Target, a four-helix bundle copper-binding protein from Hymenobacter aquaticus: MRGAEFSALSFPGGPPALVVPRHLYQLPDDPASVCPTYCLCMLPRQQHVLDALYACFVACEAQATHGLNHPEAPALSRSVRLSRDCADLCRLSAAFVGRGSEHTAHMLRECAELCRVCADECTQFSDEACRLCTDACRRAEDACRTAFVRPAALV

Starting design, a 92-residue minibinder: NPKLDEMRKLLKEMEKLLAEGKSPENMKEIMRLMMRFNQADYDMLPSLSDAADAMRKDPNVSDADKRELQRLRDQNADLEEEAMEVRKKAAA

Modelled complex:
């Protein structure tokens, strides 16, 4: 729905509406009465990890589609398989982060490793889809690994 | 680093207001300062990721450069922990 481009909202303390439907943006109740610190409901580090995971998901889906559209290039087949797996794991990891699962740290460690492996595979190719996938996977790996070094930063 | 200095400044200001008491005026101002802190942190985090990525791509990166990046990441995380304590005190 809303792609990797998150609108920079100048509304102070609002939820990170960049990832929520527009009808939820309008603060239907006094934010202080529902969430006394509503500007704190989504921690910046959580949002950073989510941004990286969504960008990686999109780039990996695009890379998998690219490889499937070029069956004459069998060297891409491993990158297609890894990209599909990485996209799935990024999407699942984003769900865990979003709901504050007690299993989030473990999930992010696995996601980081798969992002590393996917990036290592994609970097071998100069196609634009492969370059974008490599970059997005590296950023997602970094975001995932730095997120759980300080468990308190995730809560 | 100017962004980290801004974050530190905002935290000190919030802590001062909490020490003065939880009047509605102080709580409203703490909320405004926390939003500015959150925006600075949100801007800082991808900048640190970009720096890490740039260092990975550059074969001439020194060990001193790597230590400086790690130092900045540690300072950012320390400020985030301090902001969490402010949030807890404000909510109590």
């Amino acid at each position: 729905m809303r792609g990797a481009e998150f609108s920079a909202l100048s509304f102070p303390g609002g939820p990170p509406a960049l990832v929520v439907p527009r009808h939820l943006y309008q603060l239907p109740d006094d934010p202080a009465s529902v969430c006394p610190t509503y500007c704190l409901c989504m921690l910046p580090r959580q949002q950073h990890v989510l941004d990286a995971l969504y960008a990686c998901f999109v780039a990996c889906e695009a890379q998998a589609t690219h490889g499937l559209n070029h069956p004459e290039a069998p060297a891409l087949s491993r990158s297609v398989r890894l990209s599909r797996d990485c996209a799935d794991l990024c999407r699942l990891s984003a769900a865990f982060v979003g709901r504050g699962s007690e299993h989030t740290a473990h999930m992010l460690r696995e996601c980081a490793e798969l992002c590393r492996v996917c990036a290592d595979e994609c970097t071998q190719f100069s196609d634009e889809a492969c370059r974008l996938c490599t970059d997005a996977c590296r950023r997602a790996e970094d975001a995932c690994r730095t997120a759980f070094v300080r468990p308190a930063a995730l809560v | 680093n100017p962004k980290l200095d801004e974050m530190r400044k905002l935290l000190k200001e919030m802590e001062k207001l909490l020490a003065e008491g939880k009047s509605p005026e102080n709580m409203k101002e703490i909320m405004r300062l926390m939003m500015r802190f959150n925006q600075a942190d949100y801007d800082m985090l991808p900048s640190l990721s970009d720096a890490a990525d740039a260092m990975r791509k550059d074969p001439n990166v020194s060990d001193a450069d790597k230590r400086e990046l790690q130092r900045l990441r540690d300072q950012n995380a320390d400020l985030e922990e301090e902001a969490m304590e402010v949030r807890k005190k404000a909510a109590a």

The site combines a target patch around Pro44, Arg45 and His48 with a charged stretch from Asp135 to Arg150, faced by binder helices 2 and 3. All structures and effects here come from prediction, and none is experimentally confirmed. Each variant makes substitutions in the incumbent, the best binder so far.

## Variant 1

Problem: Does I30K/P46E cost us any binding?

Solution: No, it gains predicted binding. On binder helix 2, Pro46 rests against target His48, whereas Glu46 forms a salt bridge with target Arg139, which binder Asp53 gives up. Neither binder Ile30 nor Lys30 makes steady contact. The new charge pair may help, but the substitutions are not tested separately. Both carry forward.

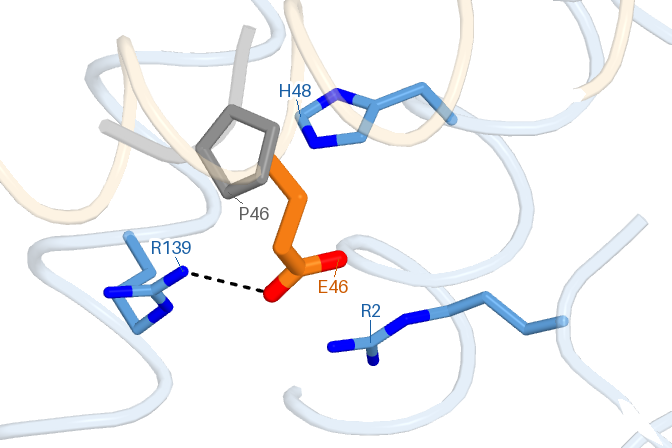
P46E beside target Arg2, His48 and Arg139, with the old side chain gray, the new orange and target residues blue. Throughout, dashed lines are the polar contacts of just the one model drawn; the text goes by what most predictions agree on, which may be fewer bonds.

## Variant 2

Problem: Does binding survive D50S/R73Y intact?

Solution: No, it is predicted to weaken sharply. Binder Asp50 (helix 2) and Arg73 (helix 3) form salt bridges with target Arg139 and Asp142, respectively. Ser50 only grazes Arg139, and the binder shifts. Tyr73 finds packing and hydrogen bonds around target Arg45 and Thr146, but these apparently cannot replace the charge pairs.

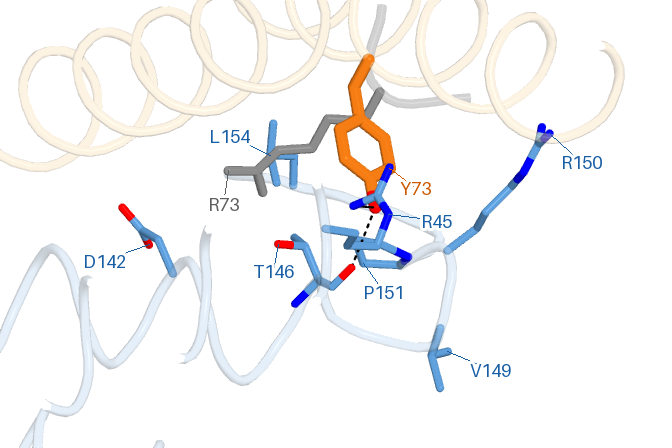
R73Y with target Arg45, Asp142, Thr146 and Arg150.

## Variant 3

Problem: What is the expected effect of L45K/D78S?

Solution: Binding is expected to diminish greatly, and no reliable complex emerges. In the incumbent, Leu45 on helix 2 nestles against target Pro44, Arg45 and His48, while Asp78 on helix 3 pairs with target Arg150. Lysine plausibly brings an unwelcome charge beside target Arg45, and serine removes an attraction.

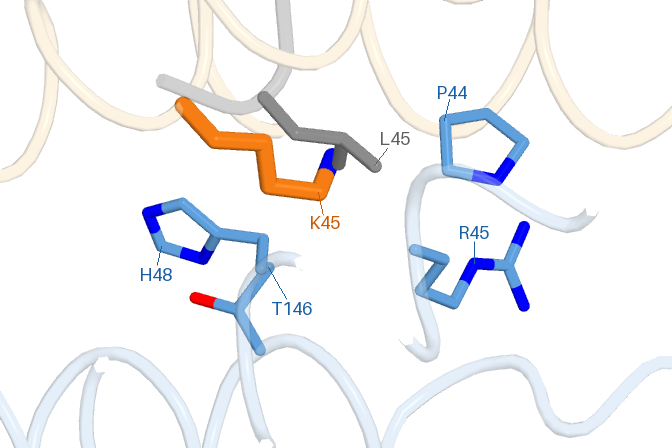
L45K with target Pro44, Arg45 and His48.

## Variant 4

Problem: Does L45V/E46Y improve on the incumbent?

Solution: No, predicted binding is on a par. In a shifted pose, the smaller binder Val45 keeps target Arg45 and His48 but loses Pro44. Binder Tyr46 trades the bridge to target Arg139 for packing on His48 and hydrogen bonds to its backbone and to target Asp51. Gains and losses may cancel; the incumbent stays.

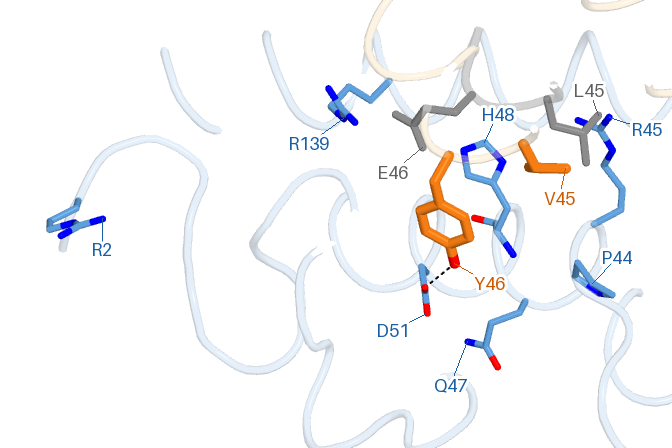
L45V/E46Y with target Pro44, Arg45, His48, Asp51 and Arg139.

## Variant 5

Problem: Does R73M/E81D cost us any binding?

Solution: Yes, much predicted binding is lost, and the binder has no dependable placement. On its helix 3, methionine cannot reproduce Arg73's salt bridge to target Asp142. Aspartate keeps Glu81's charge but may be too short to pack and pair with target Arg150.

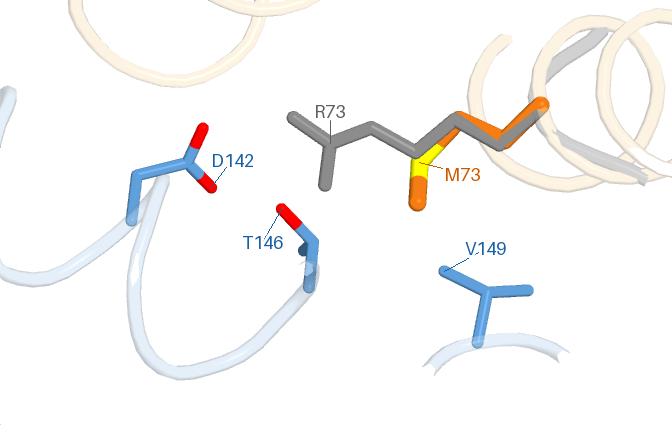
R73M laid onto the incumbent's pose, with target Asp142, Thr146 and Val149.

## Variant 6

Problem: Does binding survive D41I/L45N intact?

Solution: No, the prediction weakens severely and leaves the docking uncertain. Binder Asp41 and Leu45, a helical turn apart, both lean on target Pro44. Polar asparagine probably replaces leucine's hydrophobic surface poorly, though the branched isoleucine could also be at fault.

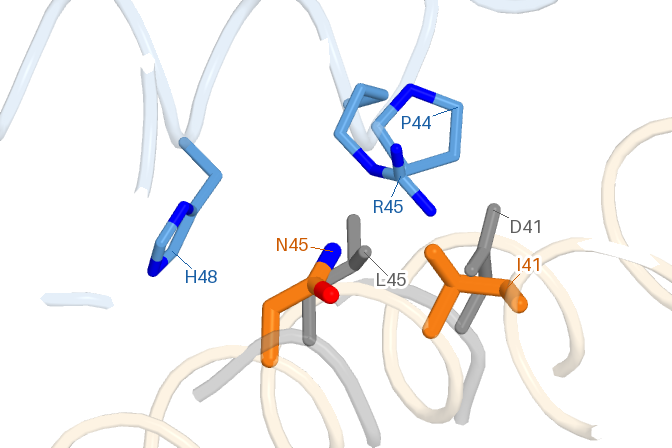
D41I/L45N with target Pro44, Arg45 and His48.

## Variant 7

Problem: What is the expected effect of E81D/R87M?

Solution: Expect much weaker binding, with no trustworthy pose. Binder Arg87, late in helix 3, only brushes target Leu40 and Leu43, so it has little contact to lose. Suspicion falls on shortening binder Glu81, the partner of target Arg150, as in variant 5, although E81D never appears alone.

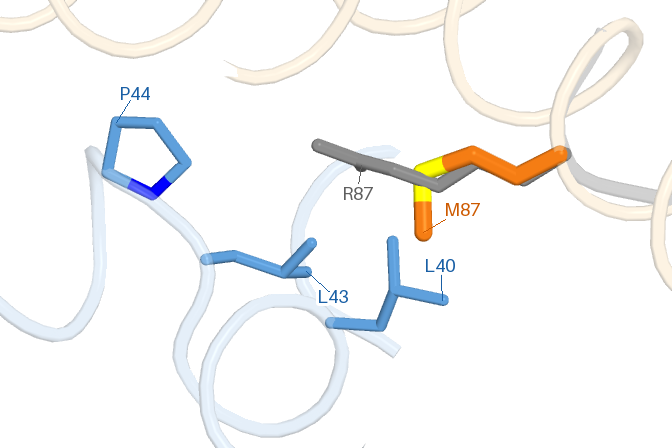
R87M laid onto the incumbent's pose, with target Leu40, Leu43 and Pro44.

## Variant 8

Problem: Does E81Y/K88R improve on the incumbent?

Solution: Yes, modelled binding improves. Binder Tyr81 exchanges the salt bridge to target Arg150 for packing against target Pro151 and Leu154, nonpolar surfaces that suit a ring. Binder Asp78 also leaves Arg150 and hydrogen-bonds to the backbone of target Ala152, while binder Ala77 settles against target Val149. Binder position 88 has no lasting contact before or after, so tyrosine is the likelier, though unproven, cause. Both substitutions carry forward.

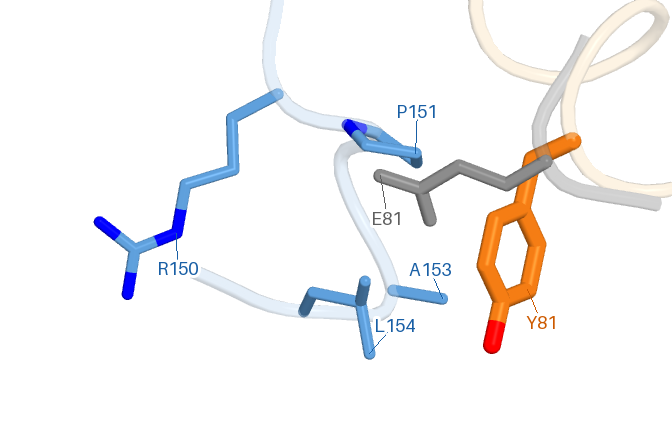
E81Y with target Arg150, Pro151, Ala153 and Leu154.

## Variant 9

Problem: Does N76Q/A77D cost us any binding?

Solution: Yes, the predicted loss is large. Binder helix 3 moves: Asp77 pairs with target Arg99 instead of resting on Val149, and position 76 goes from skimming target Arg45 to skimming Arg91. Binder Asp78's backbone bond disappears too. A charge at 77 may be incompatible with the earlier fit.

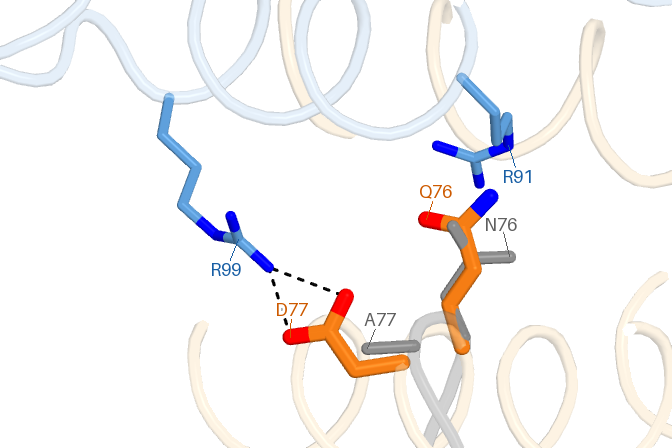
N76Q/A77D with target Arg91 and Arg99, the old binder laid onto the new pose.

## Variant 10

Problem: Does binding survive E46K/R87Y intact?

Solution: No, computed binding falls steeply. In this incumbent, Glu46 only lightly touches target Arg2 and His48. Lys46, in a shifted pose, lies near target Arg139, suggesting repulsion. Binder Tyr87 loses even arginine's faint contact with target Leu40 and Leu43.

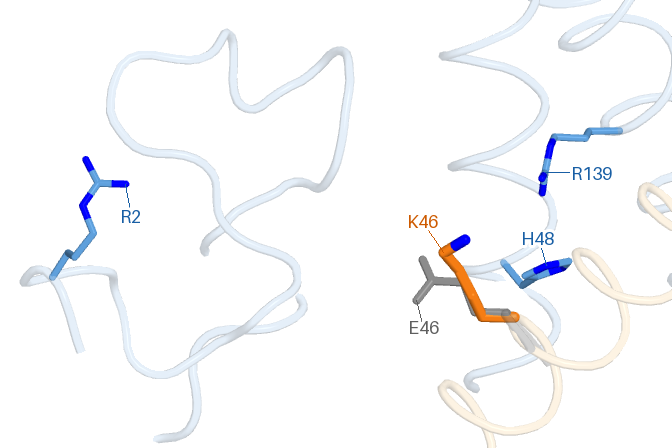
E46K with target Arg2, His48 and Arg139.

## Variant 11

Problem: What is the expected effect of E46Q/A77D?

Solution: Binding is expected to drop greatly, with no convincing complex. Glutamine removes binder Glu46's charge near target Arg2 and His48, while aspartate adds one where binder Ala77 meets hydrophobic target Val149. Either could contribute.

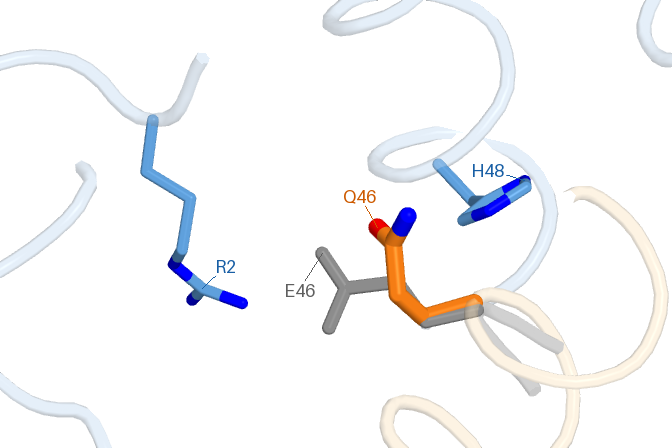
E46Q laid onto the incumbent's pose, with target Arg2 and His48.

## Variant 12

Problem: Does K9R/A77D improve on the incumbent?

Solution: No, predicted binding declines. Position 9, on binder helix 1, makes no steady contact either way, which points toward A77D. Yet binder Asp77 keeps target Val149, adds packing on Arg150 and forms a salt bridge with target Arg45. These contacts do not explain the decline; partly burying a charge may cost more than it returns.

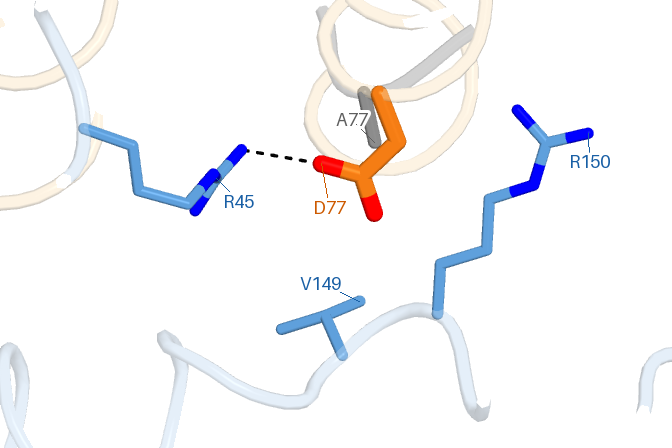
A77D with target Arg45, Val149 and Arg150.

## Variant 13

Problem: Does M44Q/A77D cost us any binding?

Solution: Yes, predicted binding suffers heavily, and the pose is unresolved. Aspartate again replaces the binder alanine facing target Val149. Binder Met44, on helix 2, has no stable target contact, so any added harm from glutamine may be indirect.

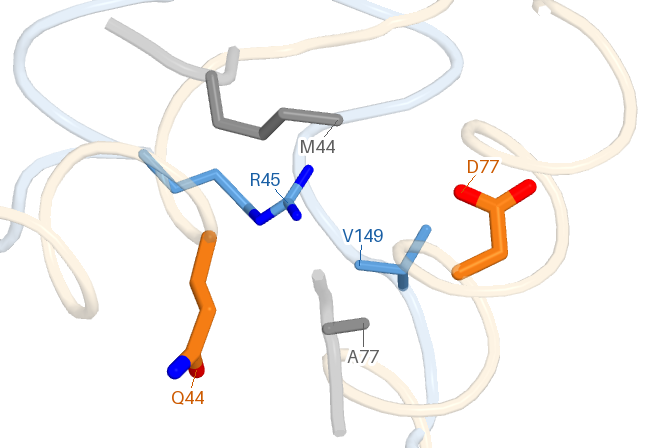
M44Q/A77D laid onto the incumbent's pose, with target Arg45 and Val149.

## Variant 14

Problem: Does binding survive E46K/S49A intact?

Solution: No, it weakens greatly in the prediction, which cannot place the binder reliably. Binder Ser49 lies at the fringe of target His48, Arg139 and Asp142, so losing its hydroxyl may matter. As in variant 10, however, binder Lys46 reverses the charge near target arginines, the likelier problem.

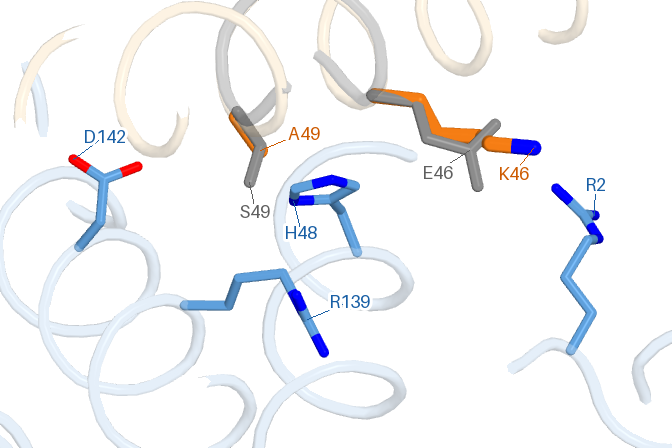
E46K/S49A laid onto the incumbent's pose, with target Arg2, His48, Arg139 and Asp142.

## Variant 15

Problem: What is the expected effect of L45M/A77L?

Solution: It is expected to diminish binding. Binder Met45 preserves leucine's contacts with target Pro44, Arg45 and His48, but binder Leu77 leaves target Val149 for Arg45 and Arg150. The pose shifts, breaking binder Asp78's backbone bond and binder Tyr81's contact with target Leu154. Extra bulk at 77 plausibly displaces helix 3.

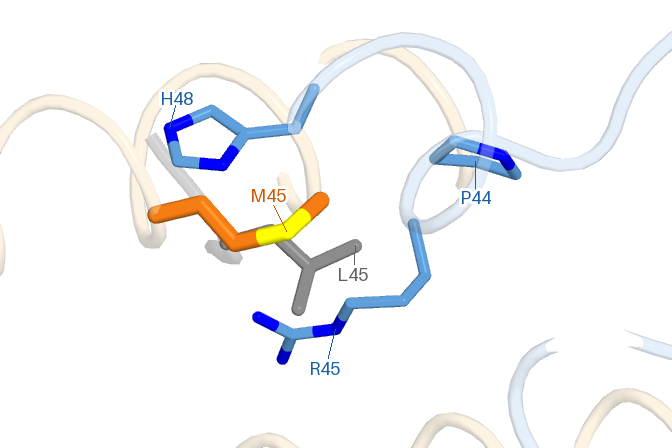
L45M with target Pro44, Arg45 and His48.

## What the target wants

The best design overall is variant 8, carrying I30K/P46E/E81Y/K88R: NPKLDEMRKLLKEMEKLLAEGKSPENMKEKMRLMMRFNQADYDMLESLSDAADAMRKDPNVSDADKRELQRLRDQNADLEYEAMEVRRKAAA

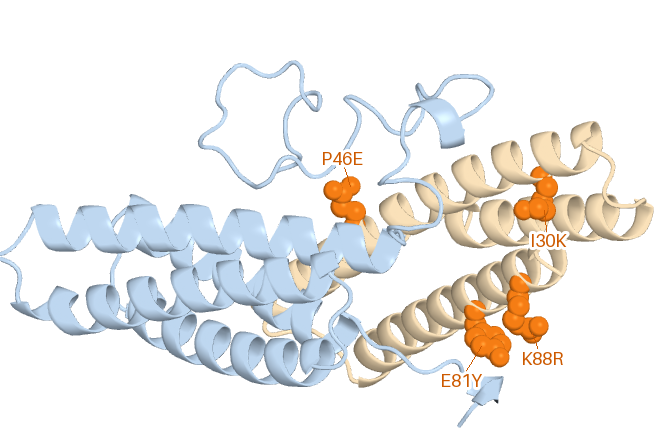
The final complex, with the target pale blue, the binder pale orange and side chains changed from the start as orange spheres.

Because substitutions come in pairs, preferences at single positions remain inferences. On binder helix 2, the predictions favor a hydrophobic residue at 45, such as leucine, against target Pro44, Arg45 and His48. They favor glutamate at 46, near target arginines, though tyrosine is tolerated alongside Val45. Binder Tyr42 hydrogen-bonds to target Asp51, and binder Lys57 pairs with target Asp135.

On binder helix 3, they favor arginine at 73 opposite target Asp142, small alanine at 77 against target Val149, and tyrosine at 81 on target Pro151 and Leu154. Binder Asp78 holds the backbone of target Ala152, and binder Glu80 pairs with target Arg45.

The predictions discourage lysine or asparagine at binder position 45, lysine at 46, losing the charge at 73, aspartate or added bulk at 77, and aspartate at 81. A new salt bridge alone does not ensure better predicted binding.